Nanobody mutations at a helix and strand edge of NusA

The nanobody covers a surface of the probable transcription termination protein NusA where a helix, with the loop leading into it, lies beside an exposed β-strand. Charged side chains surround hydrophobic ones here, and backbone groups are open to hydrogen bonding.

Target sequence: MKIRLDTEALKKINLFQTITGSDILDMIDTDDQIFFVVTEGDYGLAVGKDGVKIKKAEKIFKKRIKIIEASKDLETFIKNMIPEVKEIIVKDKKIRIKIDIKDRPRVIGKSGKNIKVMKQLLERMFEINDIKIL

Starting nanobody (VHH): EVQLVESGGGLVQAGGFLRLSCELRGSTISGYTTAWFRQAPGKEREFVAGMRSVRIYSEFVKGRFTISRDNAKSTVYLQMSSLKPEDTAIYFCARADRGTRYLSPSDYDYWGRGTQVTVSS

This is the structural model for those sequences.
Amino acid sequence: MKIRLDTEALKKINLFQTITGSDILDMIDTDDQIFFVVTEGDYGLAVGKDGVKIKKAEKIFKKRIKIIEASKDLETFIKNMIPEVKEIIVKDKKIRIKIDIKDRPRVIGKSGKNIKVMKQLLERMFEINDIKIL
Amino acid sequence: EVQLVESGGGLVQAGGFLRLSCELRGSTISGYTTAWFRQAPGKEREFVAGMRSVRIYSEFVKGRFTISRDNAKSTVYLQMSSLKPEDTAIYFCARADRGTRYLSPSDYDYWGRGTQVTVSS
């Protein structure tokens, strides 16, 4: 696993770590929100009691922030990203995730924005090269 | 000393049904990933199905096989239906104590000795 972060990403990671005390492994910045992947066990540090730390960070970044807890277990990481998962179908380095049809729009996101981020994280963390929501 | 004991294999005609069982001795089953792998002659061991809190299937067997478990009996099952000659293989039960990518045999810490499934035309 080789995660390469540019200078802007590193600055945002450092700032978020300073605000929260959490250890950040990766981030993806989109036009409407920032995704931070925190070290396993650091979810509570990143969010803070009653969400105080993440709300402070959101004001500073002027953008919504989503925290995803890292895990060495594929099922756990998928559930951390997609709590709605019902079933996972695998072929080589490709996965298909089954969810209730009512949840598909929220999980996929407008114009596929959310699924694109999830694909990037799975590629970086697990070397999964394709993901689709069924 | 965790031991995995498979049973339920045998000879069946194409289109037939089998139910494989894997008893985990010396440990509880809940909280761990348990999986079925298979190995046909001359081929690599390949992932069939697994579960911990959700069920995970290889694409080639989805729809025909169902994984399930009975926590009270510490037993994992593979219900196999619509069997094909291509399903002929030794089926192994495996357990991972730590994170797993499900597909890789190297992620699994304990293995059973396997049970032979033979599907005739």

Residues are numbered sequentially along each chain, not by an antibody scheme. At the start, the binder's CDR2 pairs with the target strand at I88 and V90 and reaches the helix at E75, T76 and K79. CDR3 meets target D73 and L74 and a second patch from M125 to E127. All structures and binding effects described here come from computation rather than measurement. Each trial mutates the binder and is compared with the current lead, initially the starting design.

Trial 1. R55→A, I56→F and S58→I together give what is expected to be a much weaker binder. In the lead, these CDR2 residues run along the target strand: R55 pairs its backbone with target I88, I56 packs against I88 and V90, and S58 only grazes I89 and V90. The variant has no reliable pose. Larger side chains may crowd the strand pairing, but no single mutation can be blamed.

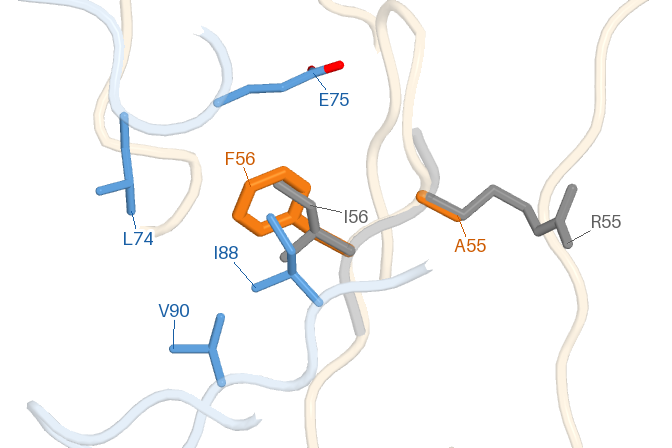
R55→A and I56→F near target L74, E75, I88 and V90, with old side chains gray, new ones orange and target residues blue. The close-ups each come from a single predicted structure, whose polar contacts are dashed; some don't hold up in repeat predictions, and the text doesn't count them.

Trial 2. L103→H in CDR3 leaves predicted binding about the same, and the lead is unchanged. Leucine rests against target V90 and D92, whereas the more polar histidine makes no lasting contact. That packing seems to contribute little in this design.

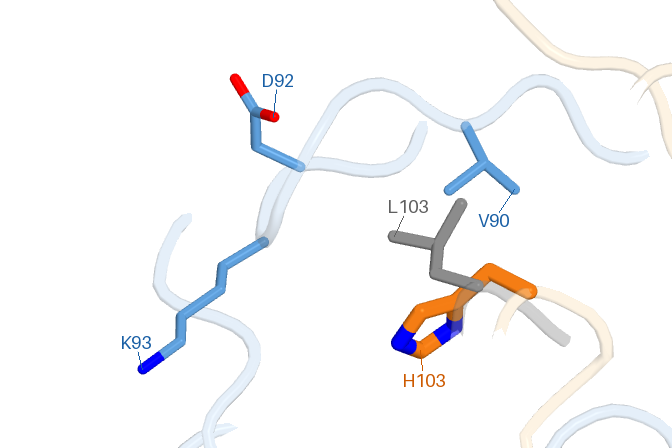
L103→H beside target V90, D92 and K93.

Trial 3. With R98→N, T100→W and R101→V in CDR3, the nanobody is expected to be a weaker binder. R98 has no stable contact to lose, but T100 hydrogen-bonds through its backbone to target D73 and L74. R101 bonds to the backbone of target M125, lies against F126 and forms a salt bridge with E127. The variant's placement is uncertain, so tryptophan's bulk and the loss of arginine's reach are only possible causes.

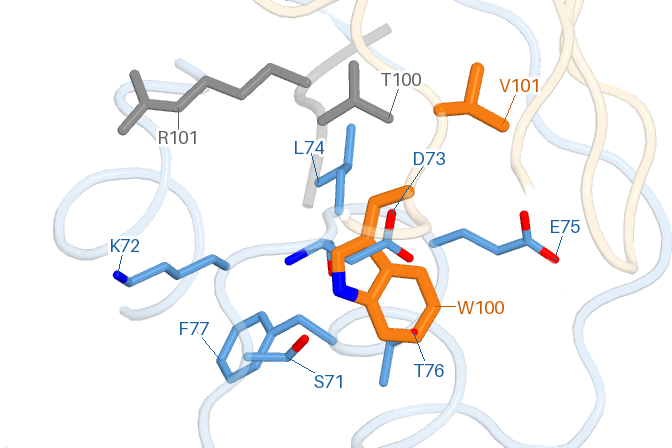
T100→W and R101→V laid onto the lead's pose, near target S71 through F77.

Trial 4. The CDR2 combination Y57→E, S58→P and E59→I is also expected to bind more weakly. In the lead, Y57 packs on target E87 and pairs with the backbone of I88 and V90, while E59 pairs with V90 and forms a salt bridge with K91. No dependable pose emerges. The mutations bring a negative charge toward target E87, restrict the backbone with proline and remove a salt-bridging group, and any of these could matter.

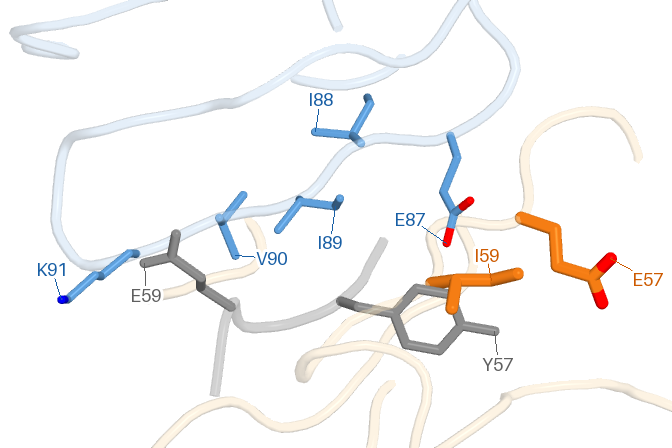
Y57→E and E59→I laid onto the lead's pose, along target E87 through K91.

Trial 5. R52→K in CDR2 makes little difference to expected binding and is not kept. Arginine forms a salt bridge with target D73 and a hydrogen bond with T76. Lysine retains the bridge, loses the T76 bond and bonds through its backbone to target E75, against which binder I56 now also packs. The exchange appears roughly even.

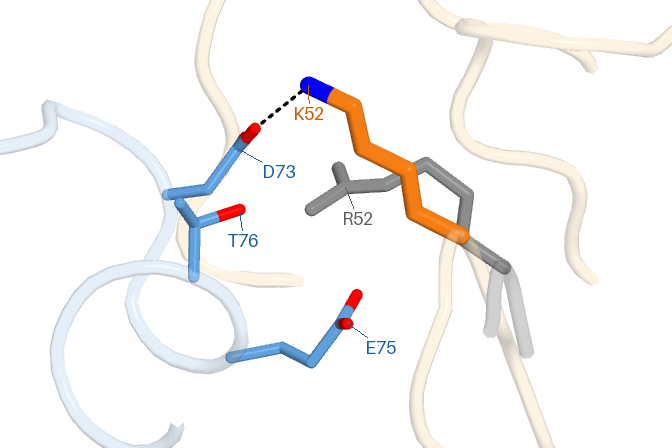
R52→K beside target D73, E75 and T76.

Trial 6. R55→Q on its own yields a binder that is expected to be weaker. The contact R55 makes with target I88 is backbone to backbone, which glutamine could also supply, yet the variant cannot be placed with confidence. Losing a positive charge near target E87 might matter, but the contacts do not explain the result.

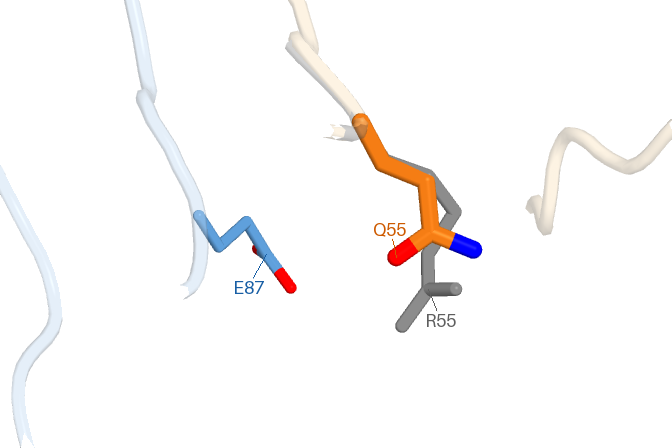
R55→Q near target E87.

Trial 7. Y57→D is expected to make a weaker binder, again without a trustworthy pose. Tyrosine lays a broad ring against target E87 while its backbone joins the strand. Aspartate is short, favors β-strands less and would put like charges close together, so it plausibly suits neither role.

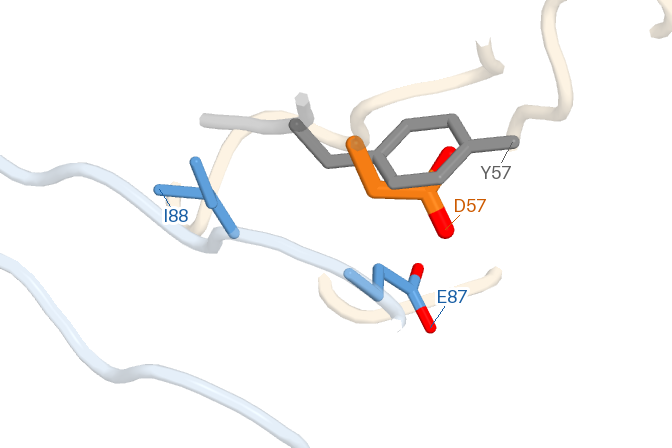
Y57→D laid onto the lead's pose, beside target E87 and I88.

Trial 8. R55→Q, S58→G and G99→P combine into what is expected to be a stronger binder, which becomes the current lead. Q55 preserves the backbone pairing with target I88, and G58, like serine, only brushes I89 and V90. In CDR3, P99 packs against target K72 and D73, which glycine hardly reaches, and it may also stiffen the loop. Since R55→Q alone is unfavorable, the gain presumably depends on one or both of its companions, but neither is tested separately.

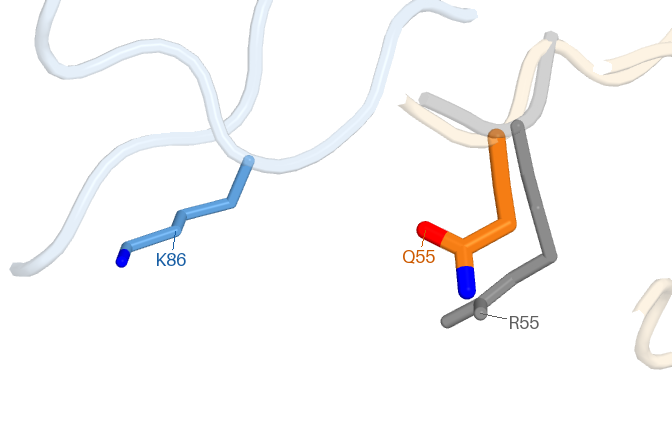
R55→Q near target K86.

Trial 9. Adding T34→V in CDR1 is expected to give a stronger binder still, and it is carried forward. Neither residue holds a contact with the target. Elsewhere, binder V54 gains packing on target V85, and binder Y102 on target L74. Replacing a hydroxyl with a methyl group may settle the nanobody's own packing and so position its loops, an indirect effect that can only be inferred.

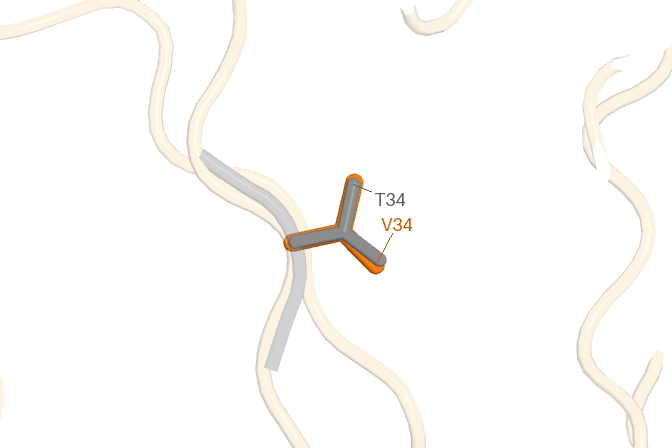
T34→V, with no target residue close enough to be drawn.

Trial 10. Y32→K in CDR1, with T100→F and R101→G in CDR3, is expected to produce a far weaker binder. Y32 makes no persistent target contact, but T100 bonds to target D73 and L74, and R101 to the backbone of M125 and F126. No convincing pose remains. As in trial 3, an aromatic residue at 100 accompanies the loss of arginine at 101, so their effects cannot be separated.

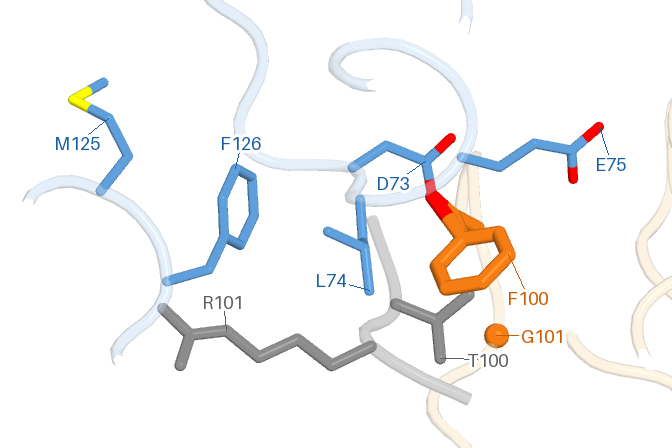
T100→F and R101→G near target D73, L74, E75, M125 and F126.

Trial 11. T100→V alone is expected to make a much stronger binder and becomes the current lead. Valine has nearly threonine's shape and keeps the backbone bonds to target D73 and L74. Binder R52 gains a backbone bond to target E75, and binder L103 packs on L74. Meanwhile, binder Y102 loses its L74 packing and E75 bond, and R101 loses its bond to the target F126 backbone. A nonpolar side chain may seat the loop better, though these mixed changes do not fully explain so large a gain.

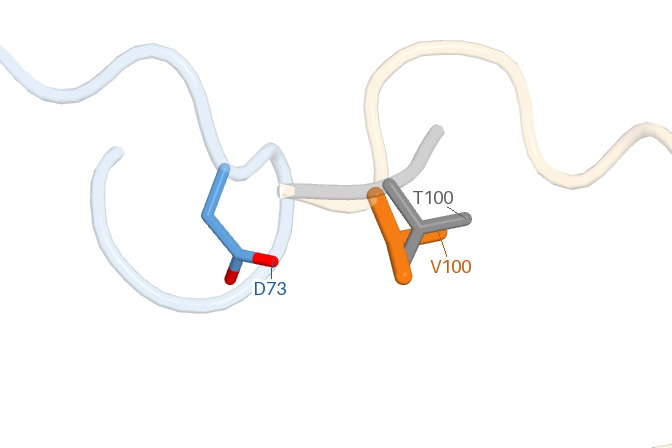
T100→V beside target D73.

Trial 12. With Y57→M, the expected result is a weaker binder. Methionine still packs on target E87 and pairs with I88 and V90, and binder K62 even gains contact with target I89. The contacts therefore show no clear cause. Tyrosine's rigid ring may support this strand better than either flexible methionine or short aspartate.

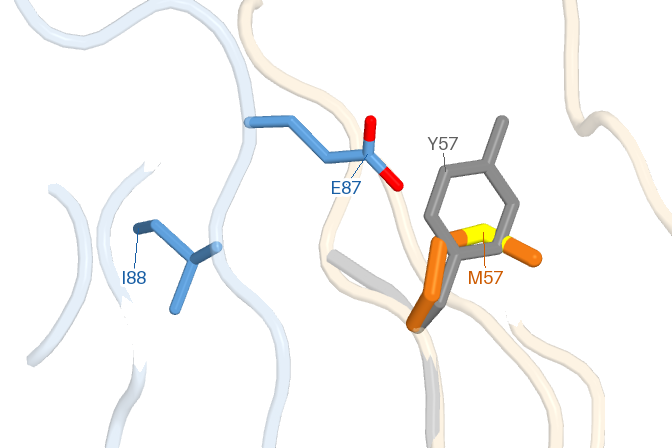
Y57→M beside target E87 and I88.

Trial 13. R98→G is expected to bind about as well as the current lead, which stays in place. Neither residue engages the target in a sustained way. Being in CDR3 does not by itself make a side chain important to binding.

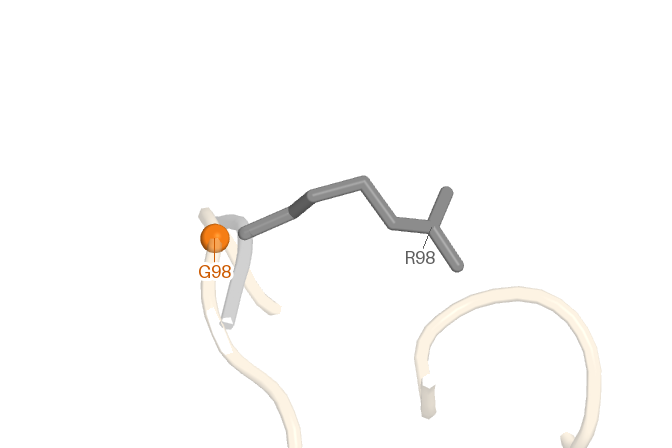
R98→G, with no target residue near enough to be shown.

Trial 14. V54→A in CDR2 is expected to leave a much weaker binder. Valine sits between the target's helix and strand, packing against E75, K79, V85, E87 and I88. Alanine retains only the packing and backbone bond with E75. Binder E59 also loses a salt bridge with target R96, and binder L103 its packing on L74. The branched side chain seems to fill a hollow and steady the wider interface.

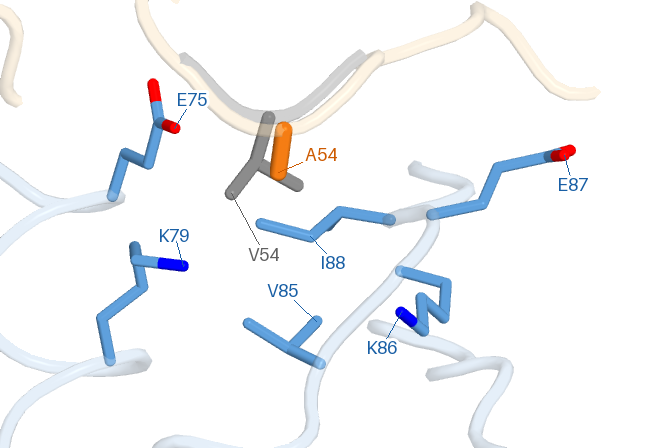
V54→A among target E75, K79 and V85 through I88.

Trial 15. R52→K, now tried on the current lead, again leaves expected binding essentially level and is not adopted. Lysine keeps only the backbone bond to target E75, giving up the D73 salt bridge, the T76 hydrogen bond and the packing on E75. That bridge thus looks dispensable here, perhaps because water competes well for exposed charges.

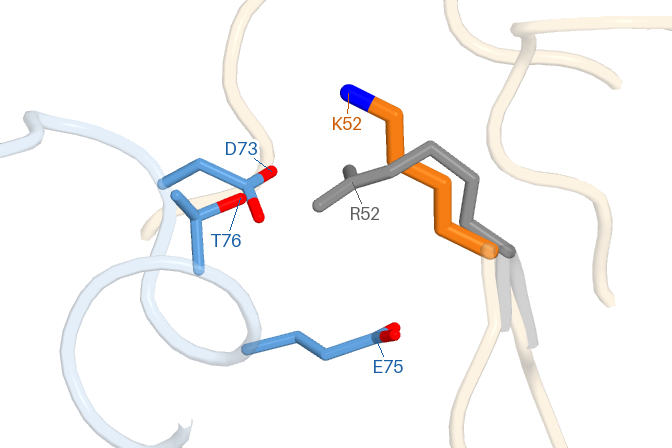
R52→K in the later lead, beside target D73, E75 and T76.

Trial 16. S53→A and Y57→W in CDR2, together with V100→P, are expected to make a far weaker binder. Alanine lacks the hydroxyl with which S53 bonds to target E75 and K79, and tryptophan enlarges the ring lying on target E87. Proline has no backbone NH, which could disrupt the bonding of position 100 to target D73 and L74. Without a credible pose, these explanations remain untested.

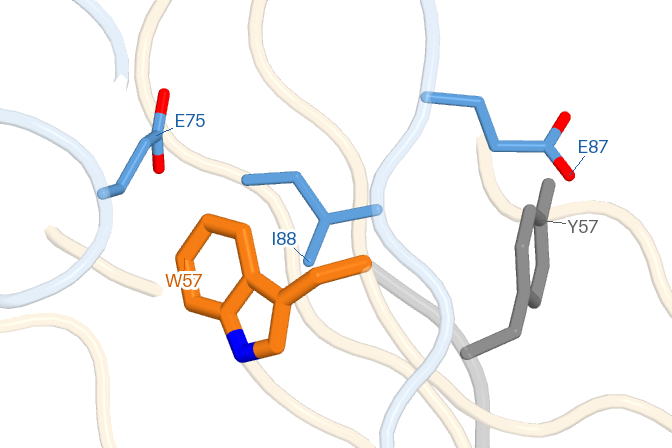
Y57→W laid onto the lead's pose, near target E75, E87 and I88.

Trial 17. E59→M brings no clear change in expected binding, so glutamate stays. Methionine gives up the salt bridges with target K91 and R96 but packs along I89, V90, K91 and R96, and the backbone bond to V90 survives. Nonpolar contact, including with the long carbon stems of lysine and arginine, may compensate for the lost charge pairing.

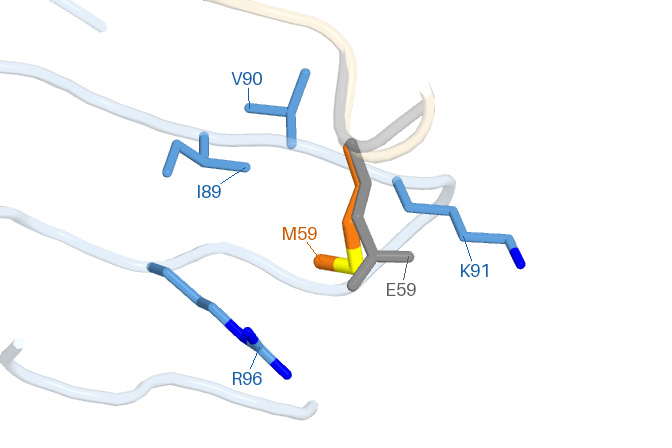
E59→M beside target I89, V90, K91 and R96.

The best design overall is the lead from trial 11, carrying T34→V, R55→Q, S58→G, G99→P and T100→V. It has a confidently modelled interface and is expected to be a much stronger binder than the starting nanobody.

Final sequence: EVQLVESGGGLVQAGGFLRLSCELRGSTISGYTVAWFRQAPGKEREFVAGMRSVQIYGEFVKGRFTISRDNAKSTVYLQMSSLKPEDTAIYFCARADRPVRYLSPSDYDYWGRGTQVTVSS

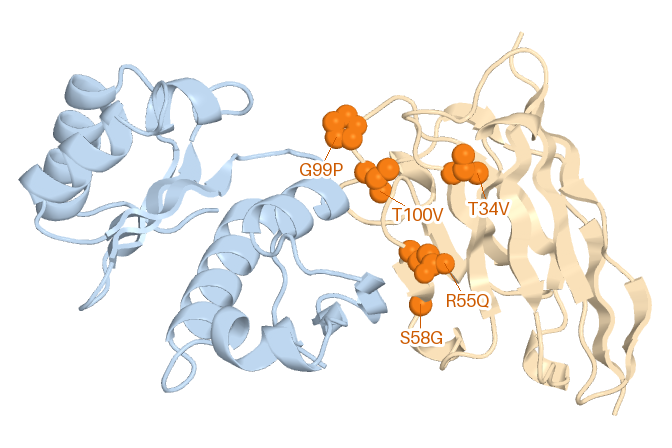
The whole final complex, with the target pale blue, the binder pale orange and side chains that differ from the start as orange spheres.

On this target, the predictions favor a binder whose CDR2 backbone, at positions 55, 57 and 59, pairs with target I88 and V90, backed by hydrophobic packing from binder I56 and framework F47. The clearest side-chain preferences are valine at binder 54 between helix and strand, tyrosine at 57 over target E87, and compact, nonpolar valine at 100, whose backbone bonds to target D73 and L74. Valine is also favored at 34, away from direct contact. Binder Q55, G58 and P99 are supported only as a set. S53, bonding to target E75 and K79, and R101, reaching target M125 and F126, seem worth retaining, although neither is changed alone.

The predictions are more tolerant at binder 52 (arginine or lysine), 59 (glutamate or methionine), 98 and, in the starting design, 103. They disfavor shrinking V54, replacing Y57 with aspartate or methionine, and introducing Q55 by itself. Combinations that put an aromatic residue or proline at 100, or bulk or proline at 58, also fare poorly. Overall, the modelled interface favors backbone pairing and closely fitting side chains more than any salt bridge tested on its own.